A methionine on one strand of the target, a bacterial putative restriction endonuclease domain-containing protein, sat at the heart of this site. Its backbone paired with a strand of a 94-residue minibinder while its side chain lay against the binder's hydrophobic residues. Nothing here was tested at the bench, so all structures and effects on binding are computed predictions.

Target sequence: MEWSQILADPSLRDLPYKIETNGYGQIVMSPASNSHGDRQVAIATLLGRLLPEGRAMVECSIGTPSGVKVPDVAWRSRAFLDAHTGEDPYSRAPEVCVEVLSPSNTTQEIDEKRRLYFEAGALEVWLCSADGEMAYYGPAGRLERSGLAPDAPASITLD

Starting binder: MTIIAFRANESGLLAFLKNLGIELEQFKNDKKFKIAVVLVEAGIFIFVNIDEEDKKIFKKLAKRKKGKLAFVEAETEEEAIEKAEKAIEKLKKQ

The two are predicted to dock like this:
């Protein structure tokens, strides 16, 4: 199915899953939890505070050669927003792409997503573990801290 | 658990089989293929690699859309395809 057909499908619209596609055009569905959603909002809020010159969003769609991938949170600069107005999925990755990990994610799955986001133009990829620990990546590998947002914390606490 | 979903056309069991065969082996749960087949007005949807919580969600979907639902388990890809095909035909006859 094409992405526009998936977005418009009433049978899929209200299901409590994050929807992506793969390189075979199949729908890939990931379960959502309250804690996962809570972390998405916390990180989007953090990005809005630390990088006020752009805009954060949750569940951002990005076209890749391996299907439409949807980072849990993304931050887009003014330049990105201007260049990609009206695109869904985006033809390039936003500058910051964030995955909030759940216990069901495999290392191989997350490594592949990180590679795809960088190939699509992301400047940083952030990972938030199931217990809230943050890892920051640039294209060359793991960073001690975010270059874009040096004040981003080592962990996300929800209480 | 990641779910693979796709829409089977009403007469397109061959297209359904091709989609199942491409990635099905990597989506076993507890060494079994666990599948939901949902028939609604919009068409037939196949969901692979479901757990018990997913079943609750698909029951609600079928009820909300006044559709029909079957759950299938299989140990091999060939068995999964056969059972899903039979489930589709059974749901169409209801």
């Amino acid at each position: 199915m094409e992405w526009s057909q998936i977005l418009a499908d009433p049978s899929l619209r209200d299901l409590p899953y994050k929807i992506e596609t793969n390189g075979y055009g199949q729908i890939v569905m990931s379960p959502a939890s309250n804690s996962h959603g809570d972390r998405q909002v916390a990180i989007a809020t953090l990005l809005g505070r630390l990088l006020p010159e752009g805009r954060a969003m949750v569940e951002c769609s990005i076209g890749t050669p391996s299907g439409v991938k949807v980072p849990d949170v993304a931050w887009r600069s003014r330049a990105f927003l201007d260049a990609h107005t009206g695109e869904d999925p985006y033809s390039r990755a936003p500058e910051v792409c964030v995955e909030v990990l759940s216990p069901s994610n495999t290392t191989q799955e997350i490594d592949e997503k990180r590679r795809l986001y960088f190939e699509a133009g992301a400047l940083e990829v952030w990972l938030c573990s199931a217990d809230g620990e943050m890892a920051y990546y640039g294209p060359a590998g793991r960073l001690e801290r975010s270059g874009l947002a040096p004040d981003a914390p080592a962990s996300i606490t929800l209480d | 658990m990641t779910i693979i979903a796709f829409r089977a056309n009403e007469s397109g069991l061959l297209a359904f089989l091709k989609n199942l065969g491409i990635e099905l082996e990597q989506f076993k749960n507890d060494k079994k293929f666990k599948i939901a087949v949902v028939l609604v007005e919009a068409g037939i949807f196949i969901f692979v690699n479901i757990d018990e919580e997913d079943k609750k969600i698909f029951k609600k979907l079928a009820k909300r859309k006044k559709g029909k639902l079957a759950f299938v388990e299989a140990e091999t890809e060939e068995e999964a395809i056969e059972k899903a095909e039979k489930a589709i035909e059974k749901l169409k006859k209801q």

In the starting model, binder I3 and A5 on strand 1 made backbone hydrogen bonds with that methionine, M29, and with target I27, respectively. The binder's helix 1 lay beside target Y24 and Q26, while its strand 3 and helix 2 met the target loop running from D9 to Y17. Each variant was built from, and compared with, the best binder so far, called the incumbent.

A5->L enlarged the strand 1 alanine that packed against target I27 and M29. The variant ranked far lower and was dropped. No reliable bound arrangement emerged, though a reasonable inference is that leucine was too bulky for a position where the two backbones had to approach closely.

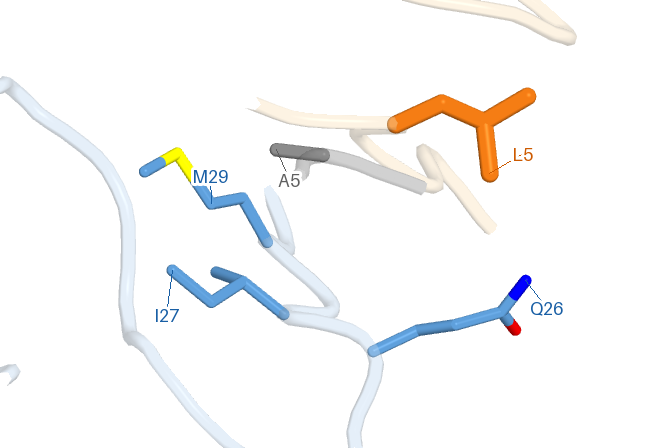
A5->L near target Q26, I27 and M29, with the old side chain gray, the new one orange and target residues blue. Here and below, any dashes link polar atoms that lie close in one sampled model; the discussion ignores those that don't recur across predictions.

I3->L and I4->S were made together on strand 1, where I3 had rested on target Y17 and M29, and I4 on target Q26 and V28. Predicted binding was greatly reduced, and the starting design stayed. The complex could not be modelled with confidence. Moving the side-chain branch at position 3 or removing hydrophobic surface at position 4 could have been responsible, and both substitutions gave up isoleucine's strong preference for strands.

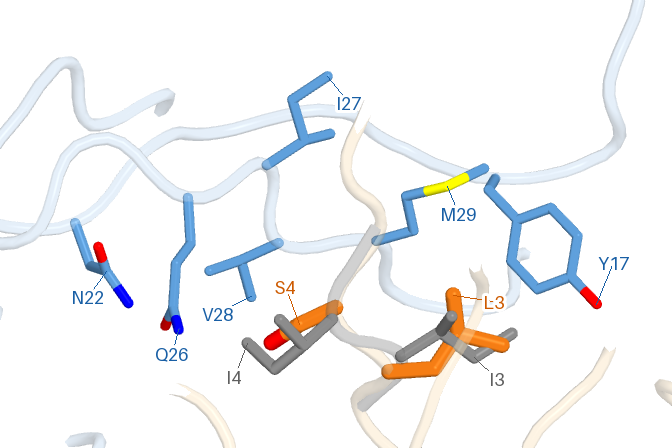
I3->L and I4->S beside target Y17, Q26, V28 and M29.

V38->M changed a strand 2 residue with no lasting target contact, and L61->H changed a helix 2 residue that leaned on target L15. The pair outperformed the starting design in silico and became the incumbent. H61 kept the L15 contact and added a hydrogen bond to the backbone of target S11, which M38 only grazed. Binder F58 also gained packing against target L15 and M29. Histidine may have suited a loop offering both a hydrophobic side chain and free backbone groups, but neither substitution was tested alone.

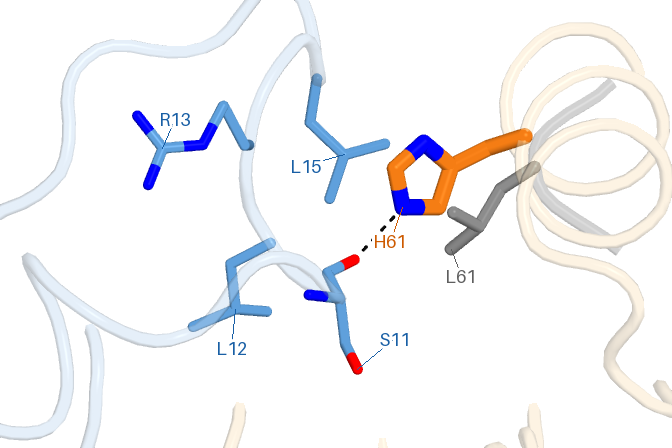
L61->H with target S11, L12, R13 and L15.

F45->Y added a hydroxyl to the strand 3 ring that lay against target S11 and L12. The calculation favored it, and it was carried forward. Y45 packed against target M1, D9 and L12 and formed a hydrogen bond with D9. The likely benefit was that the ring preserved hydrophobic contact while its new tip supplied a donor to the nearby aspartate.

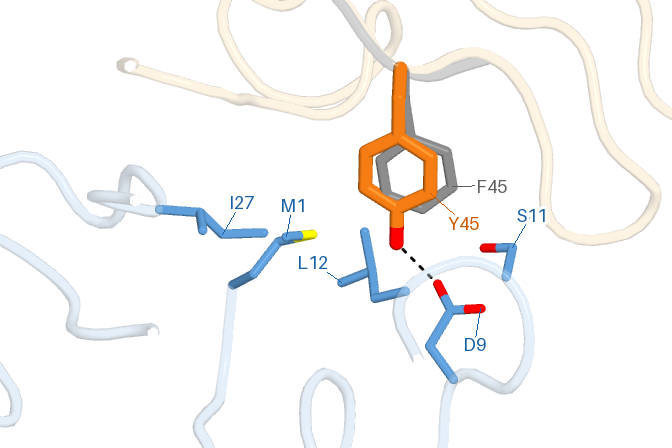
F45->Y among target M1, D9, S11 and L12.

A5->M put a long, flexible side chain in place of the alanine, which in this incumbent packed on and hydrogen-bonded with target I27. It ranked lower, so alanine remained. M5 kept the backbone bond and touched target L12, I27 and M29, while binder V40 lost its contact with target S11. Reaching more of the target did not help, perhaps because accommodating the extra bulk disturbed the surrounding fit.

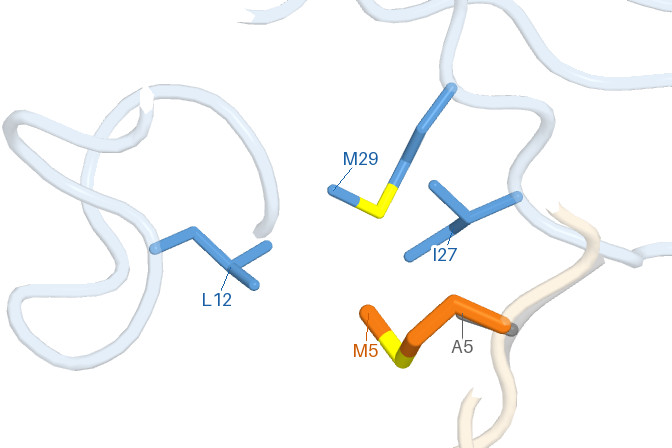
A5->M next to target L12, I27 and M29.

A5->L, at the position facing target I27, was then combined with Y45->Q, which replaced the tyrosine contacting target M1, D9 and L12. This variant underperformed badly in silico and was set aside. L5 retained the strand pairing and packed on target I27 and M29, whereas Q45 traded the tyrosine's contacts for a hydrogen bond to target S11. Crowding at position 5 and loss of the ring may both have contributed, and a salt bridge gained between binder R7 and target D9 did not compensate.

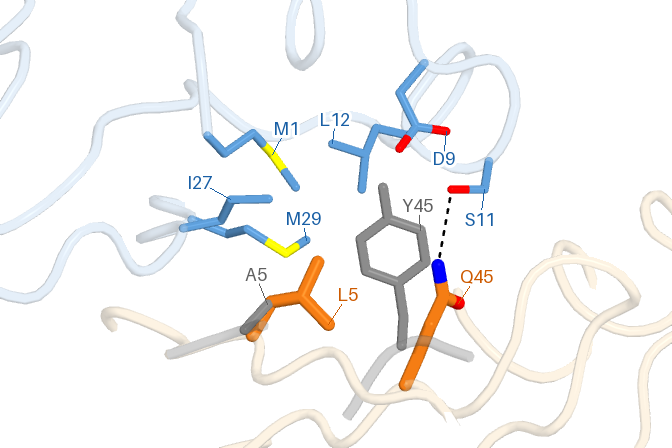
A5->L and Y45->Q with target D9, S11, L12, I27 and M29.

F47->K exchanged the strand 3 phenylalanine resting on target M29 for a lysine. It was predicted to diminish binding sharply and was not kept. The binder had no dependable placement on the target. Presumably a charged amine was a poor substitute for an aromatic face against the nonpolar methionine.

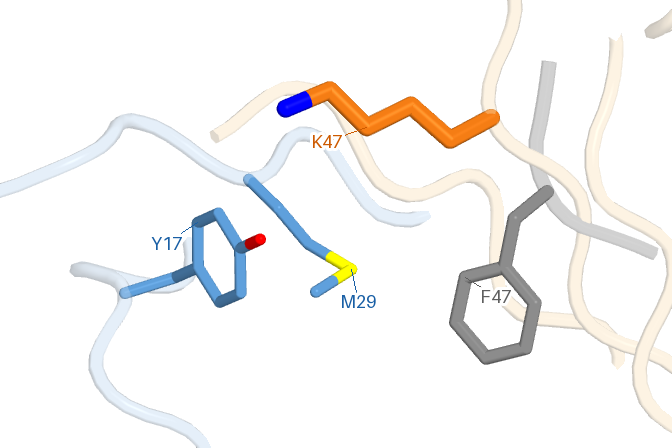
F47->K laid onto the earlier design's pose, near target Y17 and M29.

I4->E and F47->G altered the binder's contacts with target Q26 and V28 and with target M29, respectively. The calculation strongly disfavored the pair, leaving the incumbent in place. There was no trustworthy complex to inspect. Glutamate put charge where a hydrophobic side chain had been, and glycine removed the ring and may have loosened the binder's sheet, so either could account for the result.

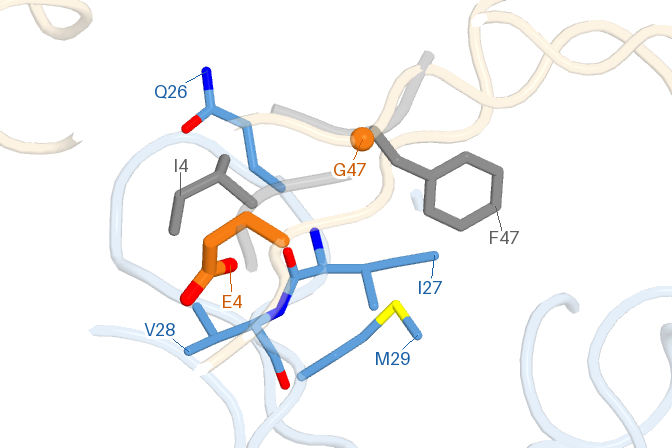
I4->E and F47->G superimposed on the earlier design's pose, with target Q26, I27, V28 and M29.

N19->V replaced a helix 1 asparagine that was then touching target Y24. Predicted binding was essentially unchanged, and asparagine was retained. V19 made no persistent contact, but binder I22 picked up packing on target Q26, which may have offset the loss.

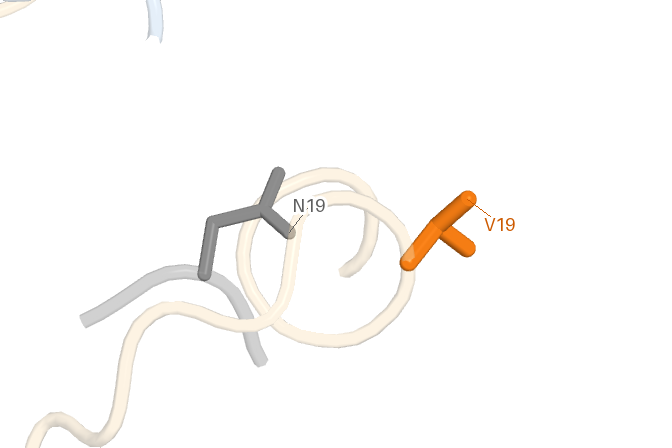
N19->V with the old binder laid onto the new pose and no target residue close enough to draw.

D54->Y swapped out the helix 2 aspartate that hydrogen-bonded to target Y17. The variant ranked much lower and was discarded. Its binding geometry was uncertain, but a short hydrogen-bond acceptor plausibly fitted beside the target tyrosine in a way that another large ring could not.

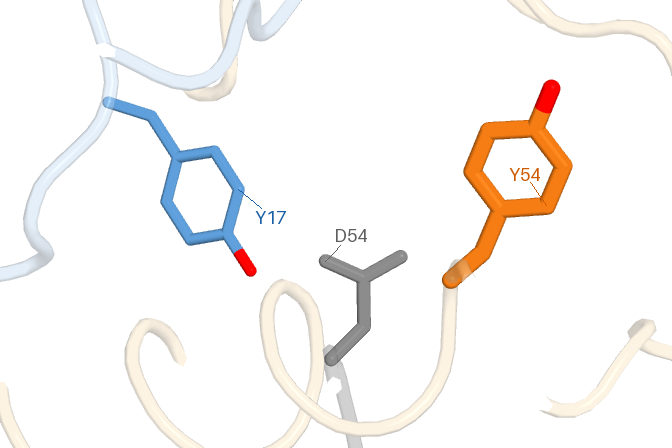
D54->Y placed on the earlier design's pose, beside target Y17.

F58->Y and R64->P both fell in helix 2, where F58 nestled among target L15, Y17 and M29 and R64 just brushed target D14. Predicted binding was severely reduced, and neither was adopted. No convincing complex was obtained. The hydroxyl may have been unwelcome in a largely nonpolar patch, or proline may have disrupted the helix, and this variant could not distinguish the two.

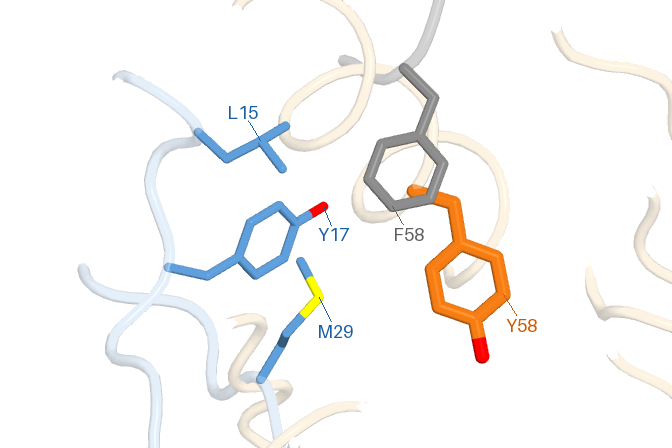
F58->Y overlaid on the earlier design's pose, with target L15, Y17 and M29.

E23->A shortened a helix 1 glutamate that had touched target N22 and Y24 at the start but had no stable partner in the incumbent. It ranked higher and became the new incumbent. A23 itself hardly reached target Q26, yet binder N19 gained hydrogen bonding to Q26, including through backbone, and binder I22 packed against it too. Binder Y45 lost its packing on target D9 but kept the hydrogen bond. A small, helix-friendly residue may have let its neighbours settle against the target.

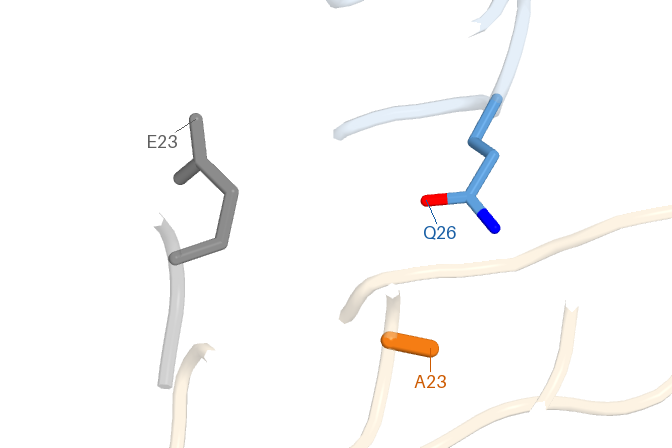
E23->A near target Q26, with the old binder laid onto the new pose.

K65->N replaced a helix 2 lysine that formed a salt bridge with target D14 and a hydrogen bond to the backbone of target P10. The ranking hardly moved, so lysine stayed. N65 packed on target S11 instead, as did binder H61, and binder Y45 gained packing on target M1 and D9. Either these contacts compensated, or the lysine's interactions were worth little, as is common for salt bridges exposed to water.

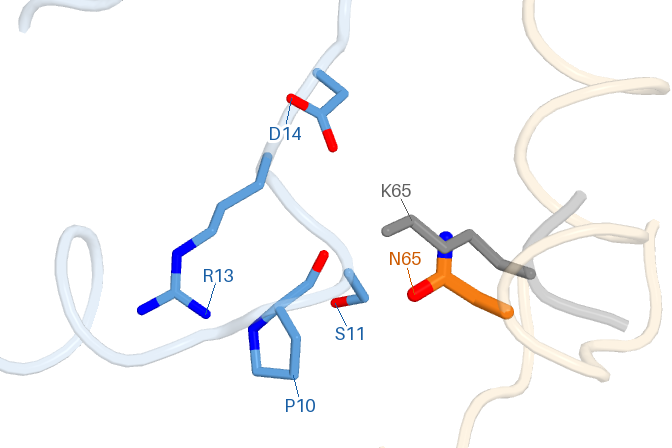
K65->N with target P10, S11, R13 and D14.

A23->L added bulk where the alanine lightly touched target Q26. It underperformed the incumbent in silico and was rejected. Leucine made no more than the same glancing contact, and binder I22 lost its packing on Q26. That was consistent with a small residue at position 23 helping mainly by leaving room for its neighbours.

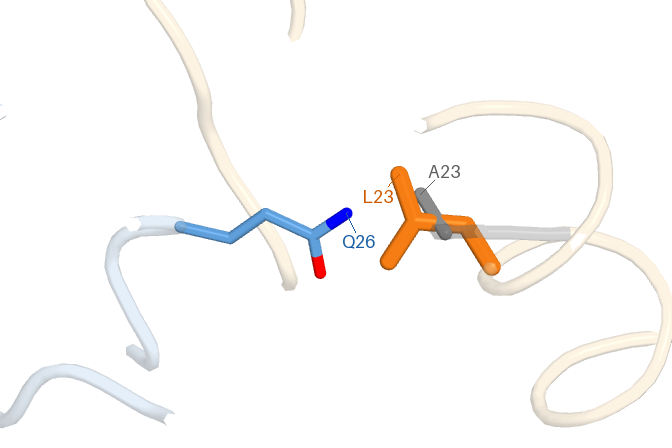
A23->L beside target Q26.

A23->K changed the same alanine near target Q26, while H61->L reverted the histidine that contacted target L15 and the S11 backbone. The combination was heavily disfavored by the calculation, and the incumbent stood. K23 found no regular partner, and L61 kept only the L15 packing. Also lost were binder N19's backbone hydrogen bond to target Q26, binder Y45's packing on target L12 and binder K65's salt bridge with target D14. Losses near both substitutions suggested that both could have mattered.

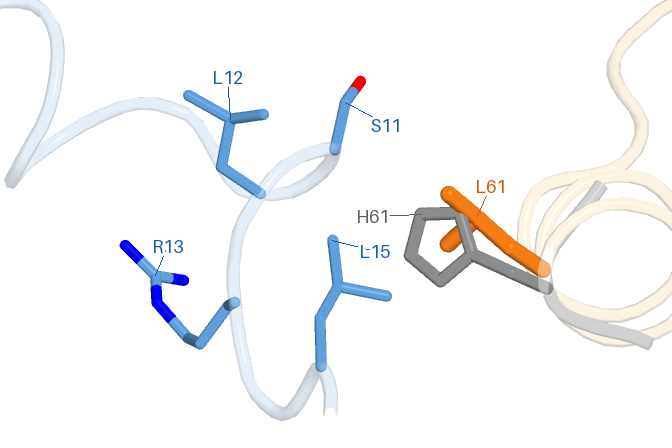
H61->L alongside target S11, L12, R13 and L15.

T2->L altered a loop residue just before the binder's strand 1, where threonine skimmed target V28, M29 and S30. The variant ranked about level with the incumbent and was not taken forward. L2 packed more fully on target V28 and S30, but added contact at this edge apparently counted for little.

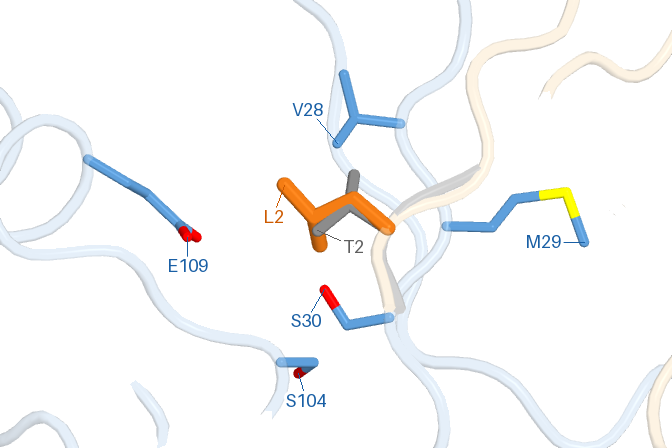
T2->L near target V28, M29, S30, S104 and E109.

V40->M lengthened a strand 2 residue lying against target S11, and K65->R changed the lysine engaging target P10 and D14. Predicted binding stayed about the same, and the incumbent was kept. M40 still packed on S11. R65 preserved the lysine's interactions and added a hydrogen bond to the backbone of target R13, but it also sat near that residue's positive charge, so gain and repulsion may have cancelled.

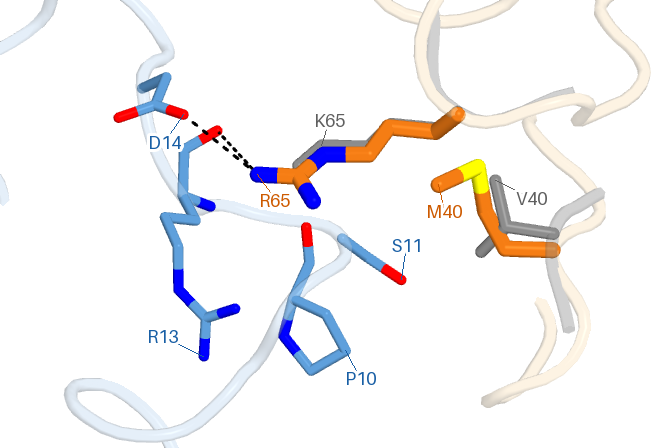
K65->R and V40->M with target P10, S11, R13 and D14.

V40->N put a polar side chain in place of the valine touching target S11. The calculation had no real preference, and valine remained. N40 hydrogen-bonded to S11, and binder M38 and Y45 packed against that serine, while binder N19 lost a hydrogen bond to target Q26. Position 40 seemed tolerant, perhaps because a serine can accept either kind of neighbour.

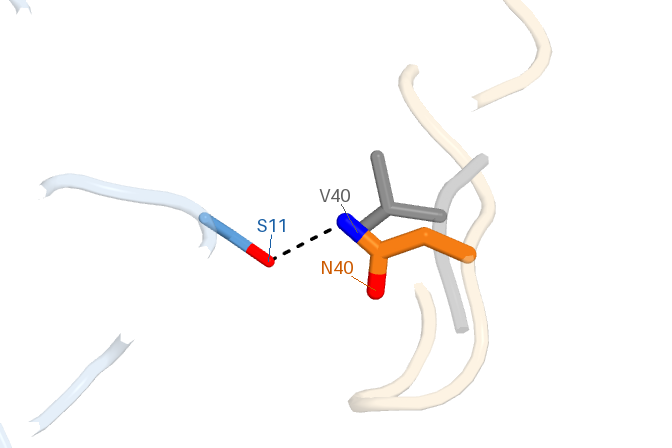
V40->N next to target S11.

The best design overall was the E23->A variant, which also carried V38->M, F45->Y and L61->H. It ranked far higher than the starting design, and its interface was predicted with confidence.

Final binder: MTIIAFRANESGLLAFLKNLGIALEQFKNDKKFKIAVMLVEAGIYIFVNIDEEDKKIFKKHAKRKKGKLAFVEAETEEEAIEKAEKAIEKLKKQ

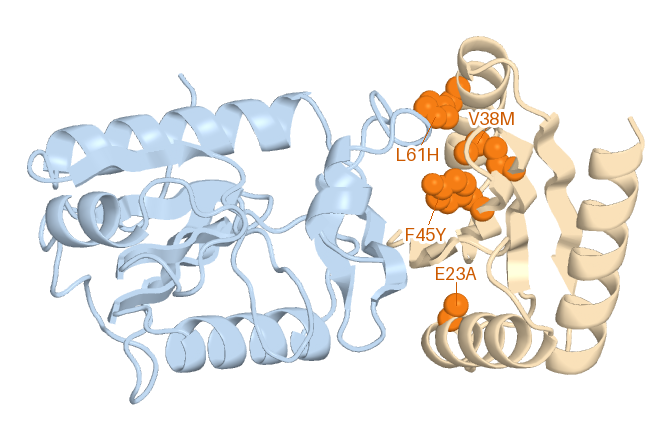
The whole final complex, with the target pale blue, the binder pale orange and the side chains that differ from the start shown as orange spheres.

For this target, the predictions favored a binder strand paired with the backbone of target I27 and M29, with alanine at binder position 5. The isoleucines at 3 and 4 were best left in place, although they were only changed alongside other substitutions. Around target M29 and Y17, the preferred design had a nonpolar ring at 47 and a short hydrogen-bond acceptor at 54, with I57 and F58 completing the packing. Along the target loop from D9 to L15, the calculation favored rings that could both pack and hydrogen-bond: tyrosine at 45 and, on evidence from paired substitutions, histidine at 61 with M38 alongside. A small residue at binder position 23 appeared to help N19 and I22 engage target Q26.

Binder positions 2, 19, 40 and 65 tolerated the replacements tried without predicted gain. The predictions argued against bulk at 5 or 23, lysine at 47 and a large aromatic at 54. Less directly, they also argued against polar residues at 4, removing the ring at 45 or 47, and combining a hydroxyl at 58 with a proline in helix 2.